The target is a bacterial 8-oxo-dGTP diphosphatase, an enzyme that hydrolyses an oxidized nucleotide before it can enter DNA. The site considered here comprises a loop, the highly charged helix that follows it, and neighbouring strand residues.

The target sequence is: MSHSTSSLPNAGNCTARHLHVTCAIIERSGLVLAARRGPAMSMAGKWEFPGGKIEAGETATDCLRRELMEELTISARIGPALTPHTHHYSGILTVTLHPFLCTIEAGEPLAHEHDHLLWLPPAELAALDWAAADLPVLAEYLARR

The starting binder is an antibody Fv: VH: EVQLEQSGAELMKPGASVKISCKATGYIYDTSGFEWIKQRPGHSLEWIGEINPQLGEIYYNEKVKGKVTFTADASSNTAYMQLSSLTSEDSAVYYCARLTEYYQYWGQGTTLTVSS VL: DIELTQSPATLSVTPGDSVSLSCRASQSIKIRLHWYQQKSHESPRLLIKYAFERLSGIPSRFSGSGSGTDFTLSINSVETEDFGVYFCQQTKEVPFTFGGGTKLDIK

Folding the sequences together gives this model.
């Protein structure tokens, strides 16, 4: 993940960072995929909708398609967007999640960094221990159903 | 249809500065920032950087540190690249480009000639 | 900076031949490799993004494969409109470098 102009002395000073991250609500046969963050990831053990940081040169949908291939080895169709939701982790980090409904076009999810994958009915999703940034996305998804 | 229209060719003296524009027309919901790419005659493509006004992000190739400055006007959907302290090595065609999910749009290129 | 090495530098073929163009990265770039075509006096044209995703309007005779450090652009049954220079580009880390190109010439 590269999000820096290496010549700018931005790190460790009073400037907050704002990251833009995509995430996928992957639906299959009435179930939704949730992924648990592995031990090498930040917020290890928390559940999330898989995705990643939008990088230079990418559209949001290209970013998500790329992340799903890299993280889960699946080819996905990116469908309608949900509302972006912003979460403030600290005075120095803000994350805006850009969620999309997705379906799988090819492949079976195989986690490379996540340590567990679950397919759950929407009604059972709220029982998981979600990362804080993902909670508003989950709430919107459930409210739309 | 989306189009990227770049400002016209420039003939400049060494040491001068020049500002190249790239105006996007047409509506695109999901797009990349404005990519800037340099090509000297007979050479490969060189990525200069990106300005993404929607995400508030700017990226520069380290090799252009201090040479290039990006700005943008979101209301007119126009990106600008300023090159300063021009030398003959800055003579090239400069392209802007934007990616969408289905298509990549390129400006027509702006030829910069730096000659004493 | 990540270096991309393209080979061969020039490839001379007859229309109807099938060809493979190579791009090798100096370190892993996962699938973040893109293929461009440039004809004389034209802007570059993106053919394949993320190693294998063909853009809309790109003929099915073009395909990409590979991951990590070794990537291939394949053209099945080359047509006269395919002659030109092909570049690969990585977007794993800034600066997003391009390869030196492979010129596809008529034999």
């Amino acid at each position: 993940m590269s999000h820096s102009t290496s010549s700018l002395p931005n790190a460790g000073n009073c400037t907050a960072r704002h990251l833009h991250v995509t995430c996928a609500i992957i639906e299959r046969s009435g179930l939704v995929l949730a992924a648990r963050r592995g031990p090498a990831m930040s917020m290890a053990g928390k559940w999330e909708f898989p995705g990643g940081k939008i990088e230079a040169g990418e559209t949001a949908t290209d970013c998500l398609r790329r992340e799903l291939m890299e993280e889960l080895t699946i080819s996905a169709r990116i469908g309608p967007a949900l509302t972006p939701h912003t979460h403030h982790y600290s005075g120095i980090l803000t994350v805006t999640l850009h969620p999309f409904l997705c379906t799988i076009e090819a492949g079976e999810p195989l986690a490379h960094e996540h340590d567990h994958l679950l397919w759950l009915p929407p009604a059972e999703l709220a029982a998981l221990d979600w990362a804080a940034a993902d909670l508003p996305v989950l709430a919107e998804y459930l409210a739309r159903r | 249809e989306v189009q990227l229209e770049q400002s016209g060719a420039e003939l400049m003296k060494p040491g001068a500065s020049v500002k190249i524009s790239c105006k996007a027309t047409g509506y695109i919901y999901d797009t990349s920032g404005f990519e800037w790419i340099k090509q000297r005659p007979g050479h490969s493509l060189e990525w200069i950087g990106e300005i993404n006004p929607q995400l508030g992000e700017i990226y520069y190739n380290e090799k252009v540190k201090g040479k290039v400055t990006f700005t943008a006007d979101a209301s007119s959907n126009t990106a600008y690249m300023q090159l300063s302290s021009l030398t003959s090595e800055d003579s090239a065609v400069y392209y802007c480009a934007r990616l969408t999910e289905y298509y990549q749009y390129w400006g027509q290129g702006t030829t910069l000639t730096v000659s004493s | 900076d990540i270096e991309l090495t393209q080979s061969p530098a020039t490839l001379s073929v007859t229309p109807g031949d099938s060809v493979s163009l190579s791009c090798r990265a100096s370190q892993s770039i996962k699938i973040r490799l893109h293929w461009y075509q440039q004809k004389s006096h034209e802007s570059p044209r993106l053919l394949i993004k993320y190693a294998f995703e063909r853009l809309s309007g790109i003929p099915s005779r073009f395909s990409g494969s590979g991951s990590g450090t070794d990537f291939t652009l394949s053209i099945n049954s080359v047509e006269t409109e395919d002659f030109g220079v092909y570049f690969c580009q990585q977007t794993k880390e800034v600066p997003f470098t391009f390869g030196g190109g492979t010129k596809l010439d008529i034999k």

Residues are numbered sequentially along each chain, not by an antibody convention. Every structure and outcome described reflects a computational prediction rather than a laboratory measurement.

In the starting model, the heavy chain lies mainly against the target loop around A56 to T59, while the light chain covers the helix from D62 to E70. Each variant is compared with the parent, meaning the best design so far, and its mutations are discarded unless stated otherwise.

With light-chain I31K introduced, the predicted affinity falls. The isoleucine rests against target R66, M69 and E70, whereas the lysine variant cannot be placed reliably. Replacing a hydrophobic contact with a positive charge beside R66 is a plausible cause.

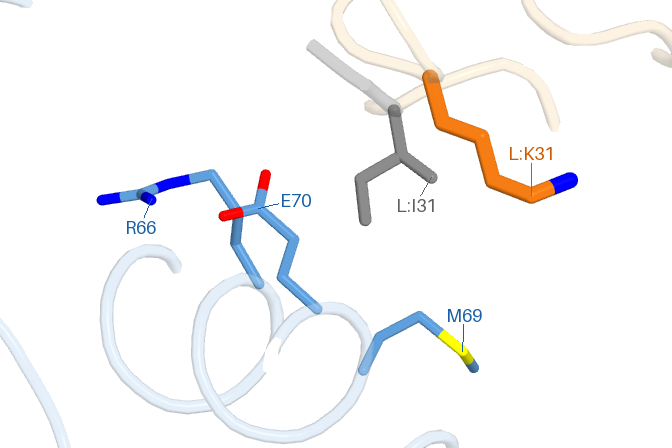
Light-chain I31K is shown with the old side chain in gray, the new in orange, and target R66, M69 and E70 in blue. Here and below, any dashes link polar atoms that lie close in one sampled model; the discussion ignores those that don't recur across predictions.

In the case of heavy-chain T31D, modelled binding suffers greatly. The threonine only grazes target E58 and T59, and the aspartate variant yields no dependable arrangement of the complex. Such marginal contacts do not explain so large a loss.

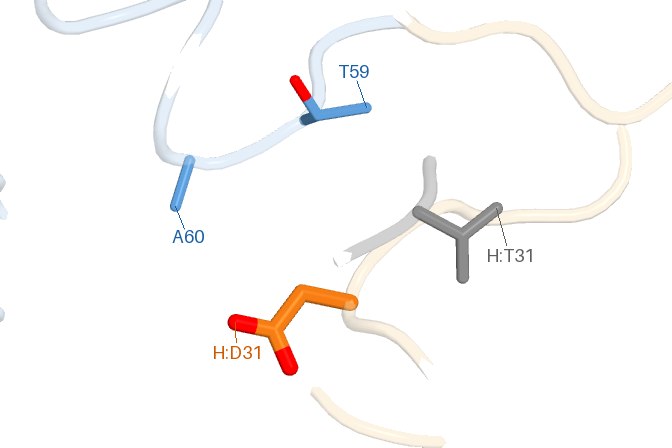
Heavy-chain T31D is laid onto the parent's pose beside target T59 and A60.

In simulations of the complex, the variant combining heavy-chain L55T with light-chain R32W and E93Q binds far less favorably than the parent. Heavy-chain L55 ordinarily meets target H20, light-chain R32 forms salt bridges with target E55 and E70, and light-chain E93 makes no lasting contact. The variant's placement is uncertain. Tryptophan cannot supply those salt bridges, although the loss cannot be assigned to one mutation.

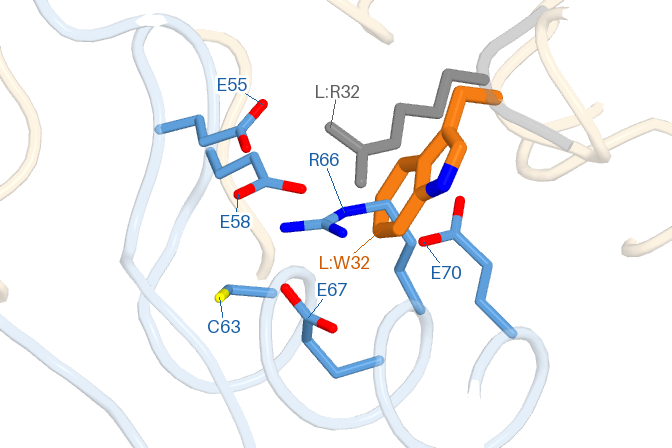
Light-chain R32W is superimposed on the parent's pose near target E55, R66 and E70.

When heavy-chain T100V and light-chain Y50G are applied, binding is expected to weaken sharply. The threonine merely brushes target T59 and D62, but the tyrosine hydrogen-bonds to target E58 and lies against E58, D62 and R66. No convincing complex emerges. Removal of the ring and its hydroxyl seems the likelier cause, though the mutations are not separated.

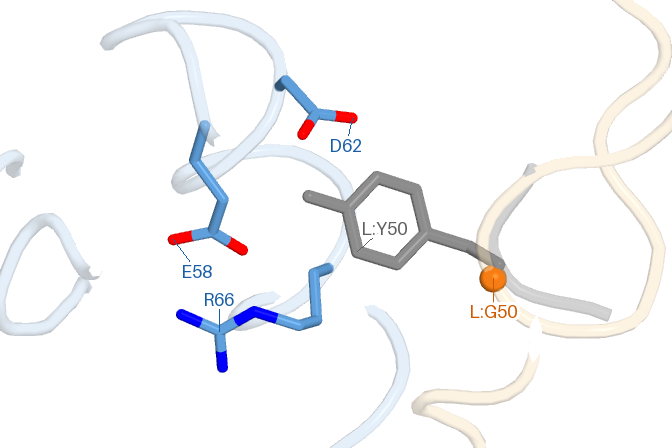
Light-chain Y50G appears with target E58, D62 and R66.

With heavy-chain E57R introduced, the predicted affinity rises. The glutamate scarcely reaches target H18 and H20, whereas the arginine hydrogen-bonds to the backbone of target I54 and E55. The backbone of heavy-chain L55 also gains a hydrogen bond to target H20. A long side chain rich in hydrogen-bond donors appears to suit the loop's carbonyl groups. This variant becomes the parent.

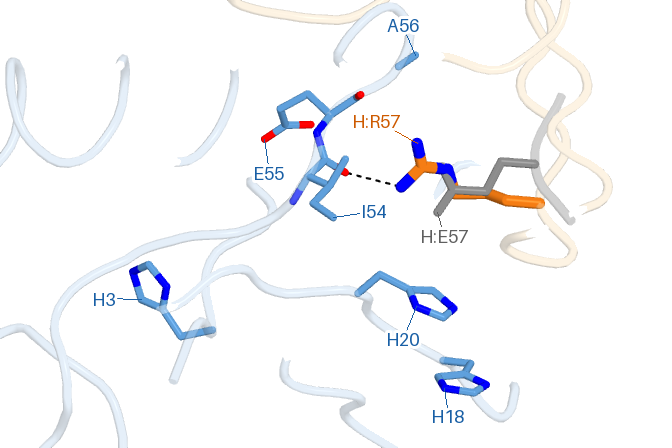
Heavy-chain E57R is shown among target H18, H20, I54 and E55.

For heavy-chain S32Q, computed binding deteriorates severely. The serine fits against target G57 and E58, and with glutamine the binder has no well-defined position. The loop may approach too closely here to admit a longer side chain.

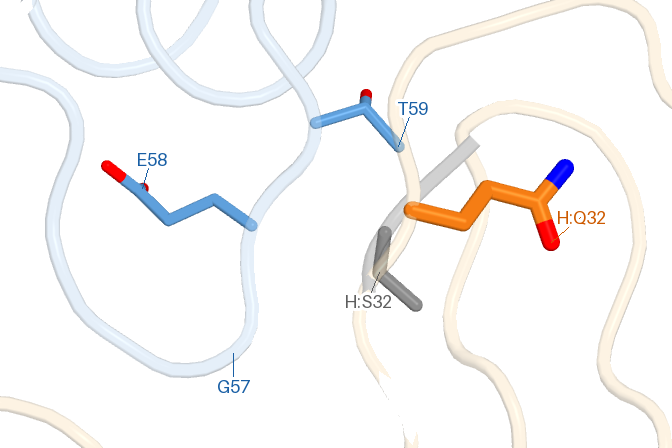
Heavy-chain S32Q is drawn beside target G57, E58 and T59.

In the modelled complex, the light-chain R32K variant binds much less favorably than the parent. The arginine lies along target R66 and E70, forming a salt bridge with the latter, while lysine leaves the pose unresolved. Because the charge is conserved, the reach or flat guanidinium group of arginine probably matters.

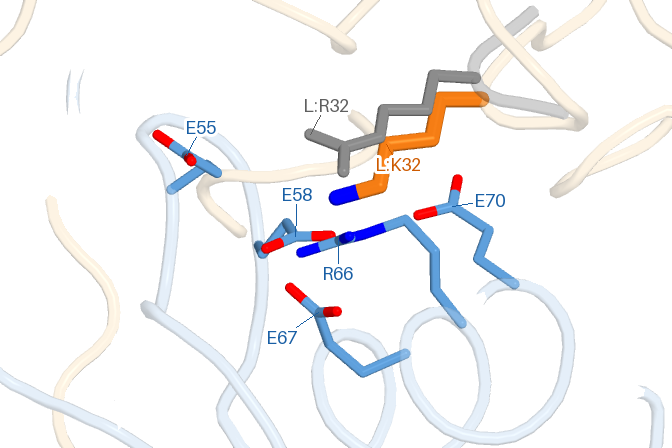
Light-chain R32K is overlaid on the parent's pose near target E55, R66 and E70.

When heavy-chain L55I is applied, binding is predicted to weaken. Isoleucine still touches target H20, but the hydrogen bond from the binder backbone to that histidine disappears. Branching next to the backbone may make the side chain a poorer fit to this surface.

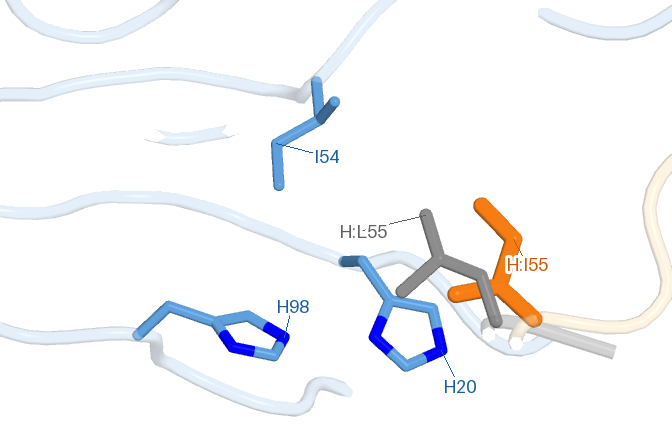
Heavy-chain L55I appears with target H20, I54 and H98.

With light-chain I31L, Y50K and F96Y introduced together, the computed affinity drops steeply. In the parent, the isoleucine and tyrosine cover the target helix, and the phenylalanine meets target A56. The variant lacks a trustworthy pose. Lysine would put a positive charge near target R66 in place of an aromatic ring, but any of the mutations could contribute.

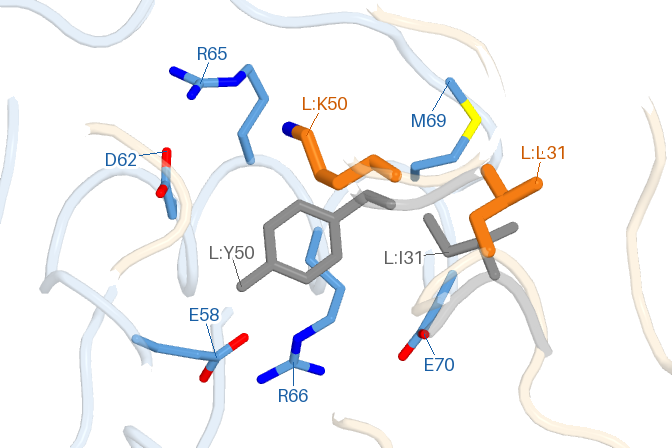
Light-chain Y50K and I31L are laid onto the parent's pose beside target E58, D62, R66, M69 and E70.

As for heavy-chain L55F with G56D, predicted binding improves. The phenylalanine contacts target I54 as well as H20, while heavy-chain position 56 has no stable contact before or after. The broader ring may outweigh the lost backbone hydrogen bond to H20 and the lost packing of light-chain R32 and Y50 against target E70 and E58, respectively. Neither mutation is isolated, and both are carried forward.

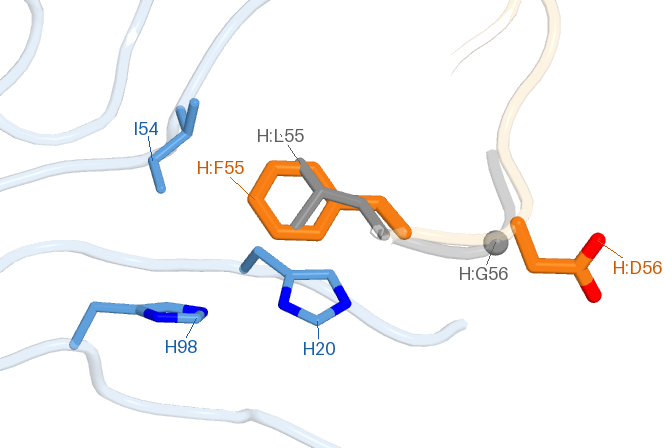
Heavy-chain L55F and G56D are shown with target H20, I54 and H98.

In simulations, the variant bearing heavy-chain S32W, E50D and L99M binds far less favorably than the parent. The tryptophan loses the serine's contacts with target G57 and E58, and heavy-chain D30 releases target T59 and A60. The new aspartate preserves the glutamate's interactions with target A56 and G57, and the methionine settles against G57. Although the light chain regains contacts with target E55 and E58, the bulky tryptophan may displace its own loop enough to outweigh them.

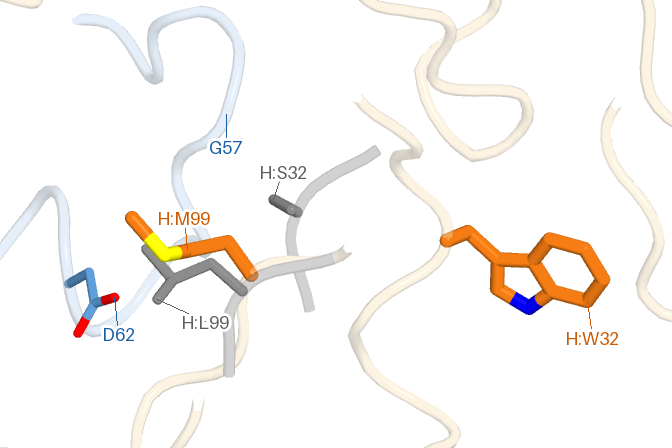
Heavy-chain S32W and L99M appear near target G57 and D62, with the parent laid onto the new pose.

When heavy-chain E101A is applied, the interaction is expected to weaken. The glutamate forms a salt bridge with target R65, whereas alanine only skims T59, T61, D62 and R65. Loss of the charge pair is the simplest interpretation.

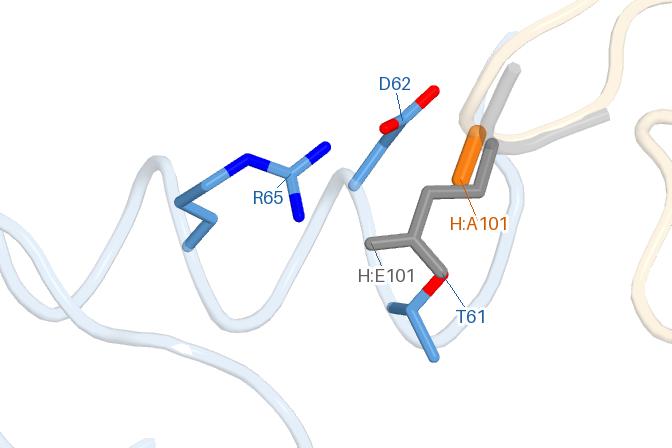
Heavy-chain E101A is drawn with target T61, D62 and R65.

With heavy-chain L99D and light-chain K49Y and Y50H introduced, the predicted affinity falls greatly. All three original residues lie near target D62, the leucine glancingly, the lysine in a salt bridge and the tyrosine in close packing. The variant cannot be positioned with confidence. Adding an acid while removing a base may leave D62 in unfavorably negative surroundings.

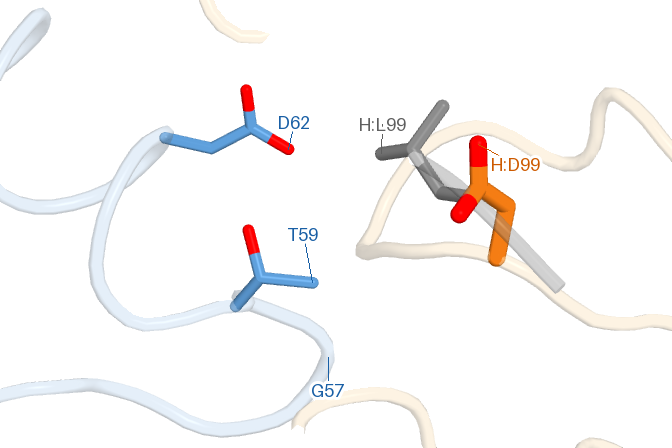
Heavy-chain L99D is shown beside target G57, T59 and D62.

In the case of light-chain Y50I, modelled binding suffers. Isoleucine retains contact with target R66 but loses the hydrogen bond to E58 and the packing against D62, which light-chain K49 also ceases to pack against. Gains elsewhere, including a salt bridge from light-chain R32 to target E67, apparently do not compensate for the missing ring and hydroxyl.

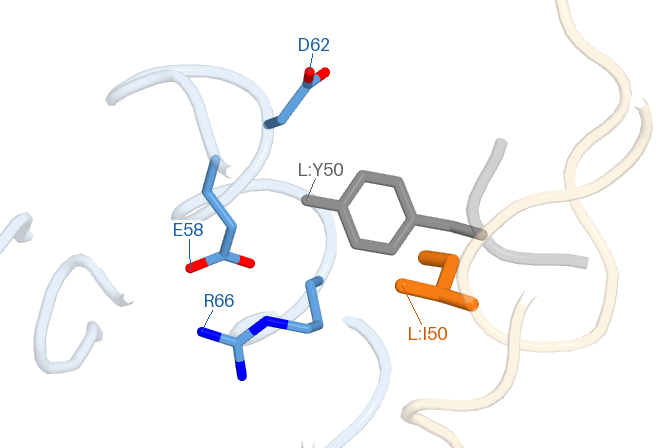
Light-chain Y50I appears with target E58, D62 and R66.

In the computed complex, the heavy-chain Y29L variant binds less favorably than the parent. Tyrosine makes only faint contact with target A81, and leucine makes none that persists. However, heavy-chain D30 no longer packs against target A60, and heavy-chain E101 loses its salt bridge with target R65. The tyrosine may therefore act indirectly, by supporting the binding loops.

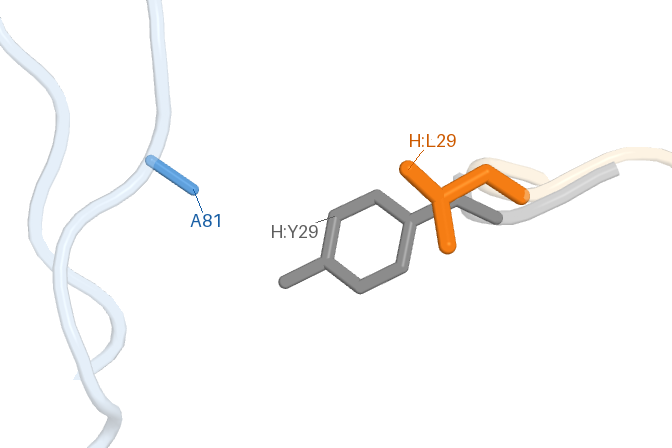
Heavy-chain Y29L is drawn near target A81.

When heavy-chain T31D and F55Y are applied with light-chain F52W, binding is predicted to strengthen. The aspartate takes over from heavy-chain D30, resting on target T59 and hydrogen-bonding to the A60 backbone. The tyrosine keeps the contacts with target H20 and I54, and the tryptophan reaches target M69, which the parent's light-chain F52 no longer holds steadily. Heavy-chain E101 gains a hydrogen bond to target T61, while nearing the like-charged D62. All three mutations are retained, with none individually credited. Since T31D alone is strongly unfavorable in the starting design, its effect seems to depend on context.

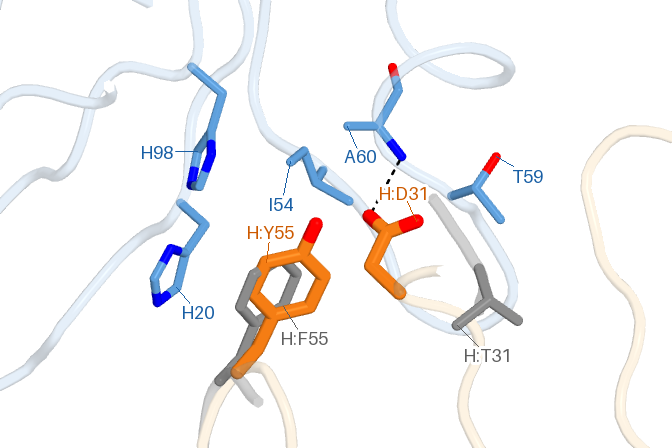
Heavy-chain F55Y and T31D are shown with target H20, I54, T59, A60 and H98.

This last variant is the best overall, with a confidently modelled interface and far better predicted binding than the starting design. It carries heavy-chain T31D, L55Y, G56D and E57R, together with light-chain F52W.

Its sequence is: VH: EVQLEQSGAELMKPGASVKISCKATGYIYDDSGFEWIKQRPGHSLEWIGEINPQYDRIYYNEKVKGKVTFTADASSNTAYMQLSSLTSEDSAVYYCARLTEYYQYWGQGTTLTVSS VL: DIELTQSPATLSVTPGDSVSLSCRASQSIKIRLHWYQQKSHESPRLLIKYAWERLSGIPSRFSGSGSGTDFTLSINSVETEDFGVYFCQQTKEVPFTFGGGTKLDIK

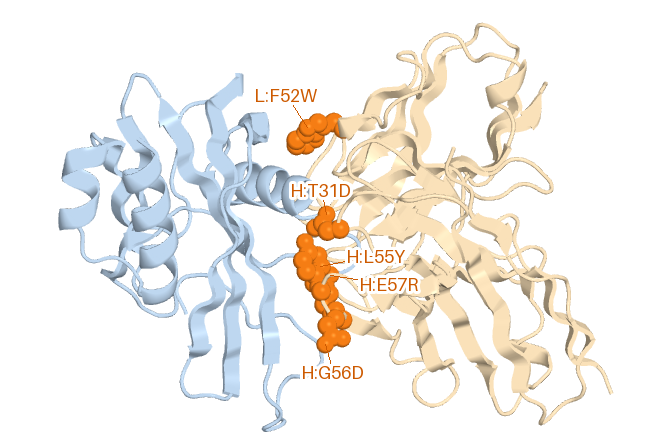
The whole final complex shows the target in pale blue, the binder in pale orange, and side chains that differ from the start as orange spheres.

Along the target loop and adjoining strand, the predictions favor an aromatic residue at heavy-chain 55, against target H20 and I54, and side chains that hydrogen-bond to the target backbone. Heavy-chain R57 serves target I54 and E55, heavy-chain E50 serves G57, and, in the final context, heavy-chain D31 serves A60. Heavy-chain Y59 and light-chain F96 provide rings around target A56, while heavy-chain S32 appears best kept small and Y29 retained.

Along the helix, the predictions favor charge pairs, namely heavy-chain E101 and light-chain E53 with target R65, light-chain K49 with D62, and light-chain R32 with E70. Light-chain I31, Y50 and W52 supply the packing, with the tyrosine also bonding to target E58. The models disfavor bulk at heavy-chain 32, isoleucine at heavy-chain 55, lysine at light-chain 31 or 32, and removal of the heavy-chain E101 carboxylate or the light-chain Y50 ring.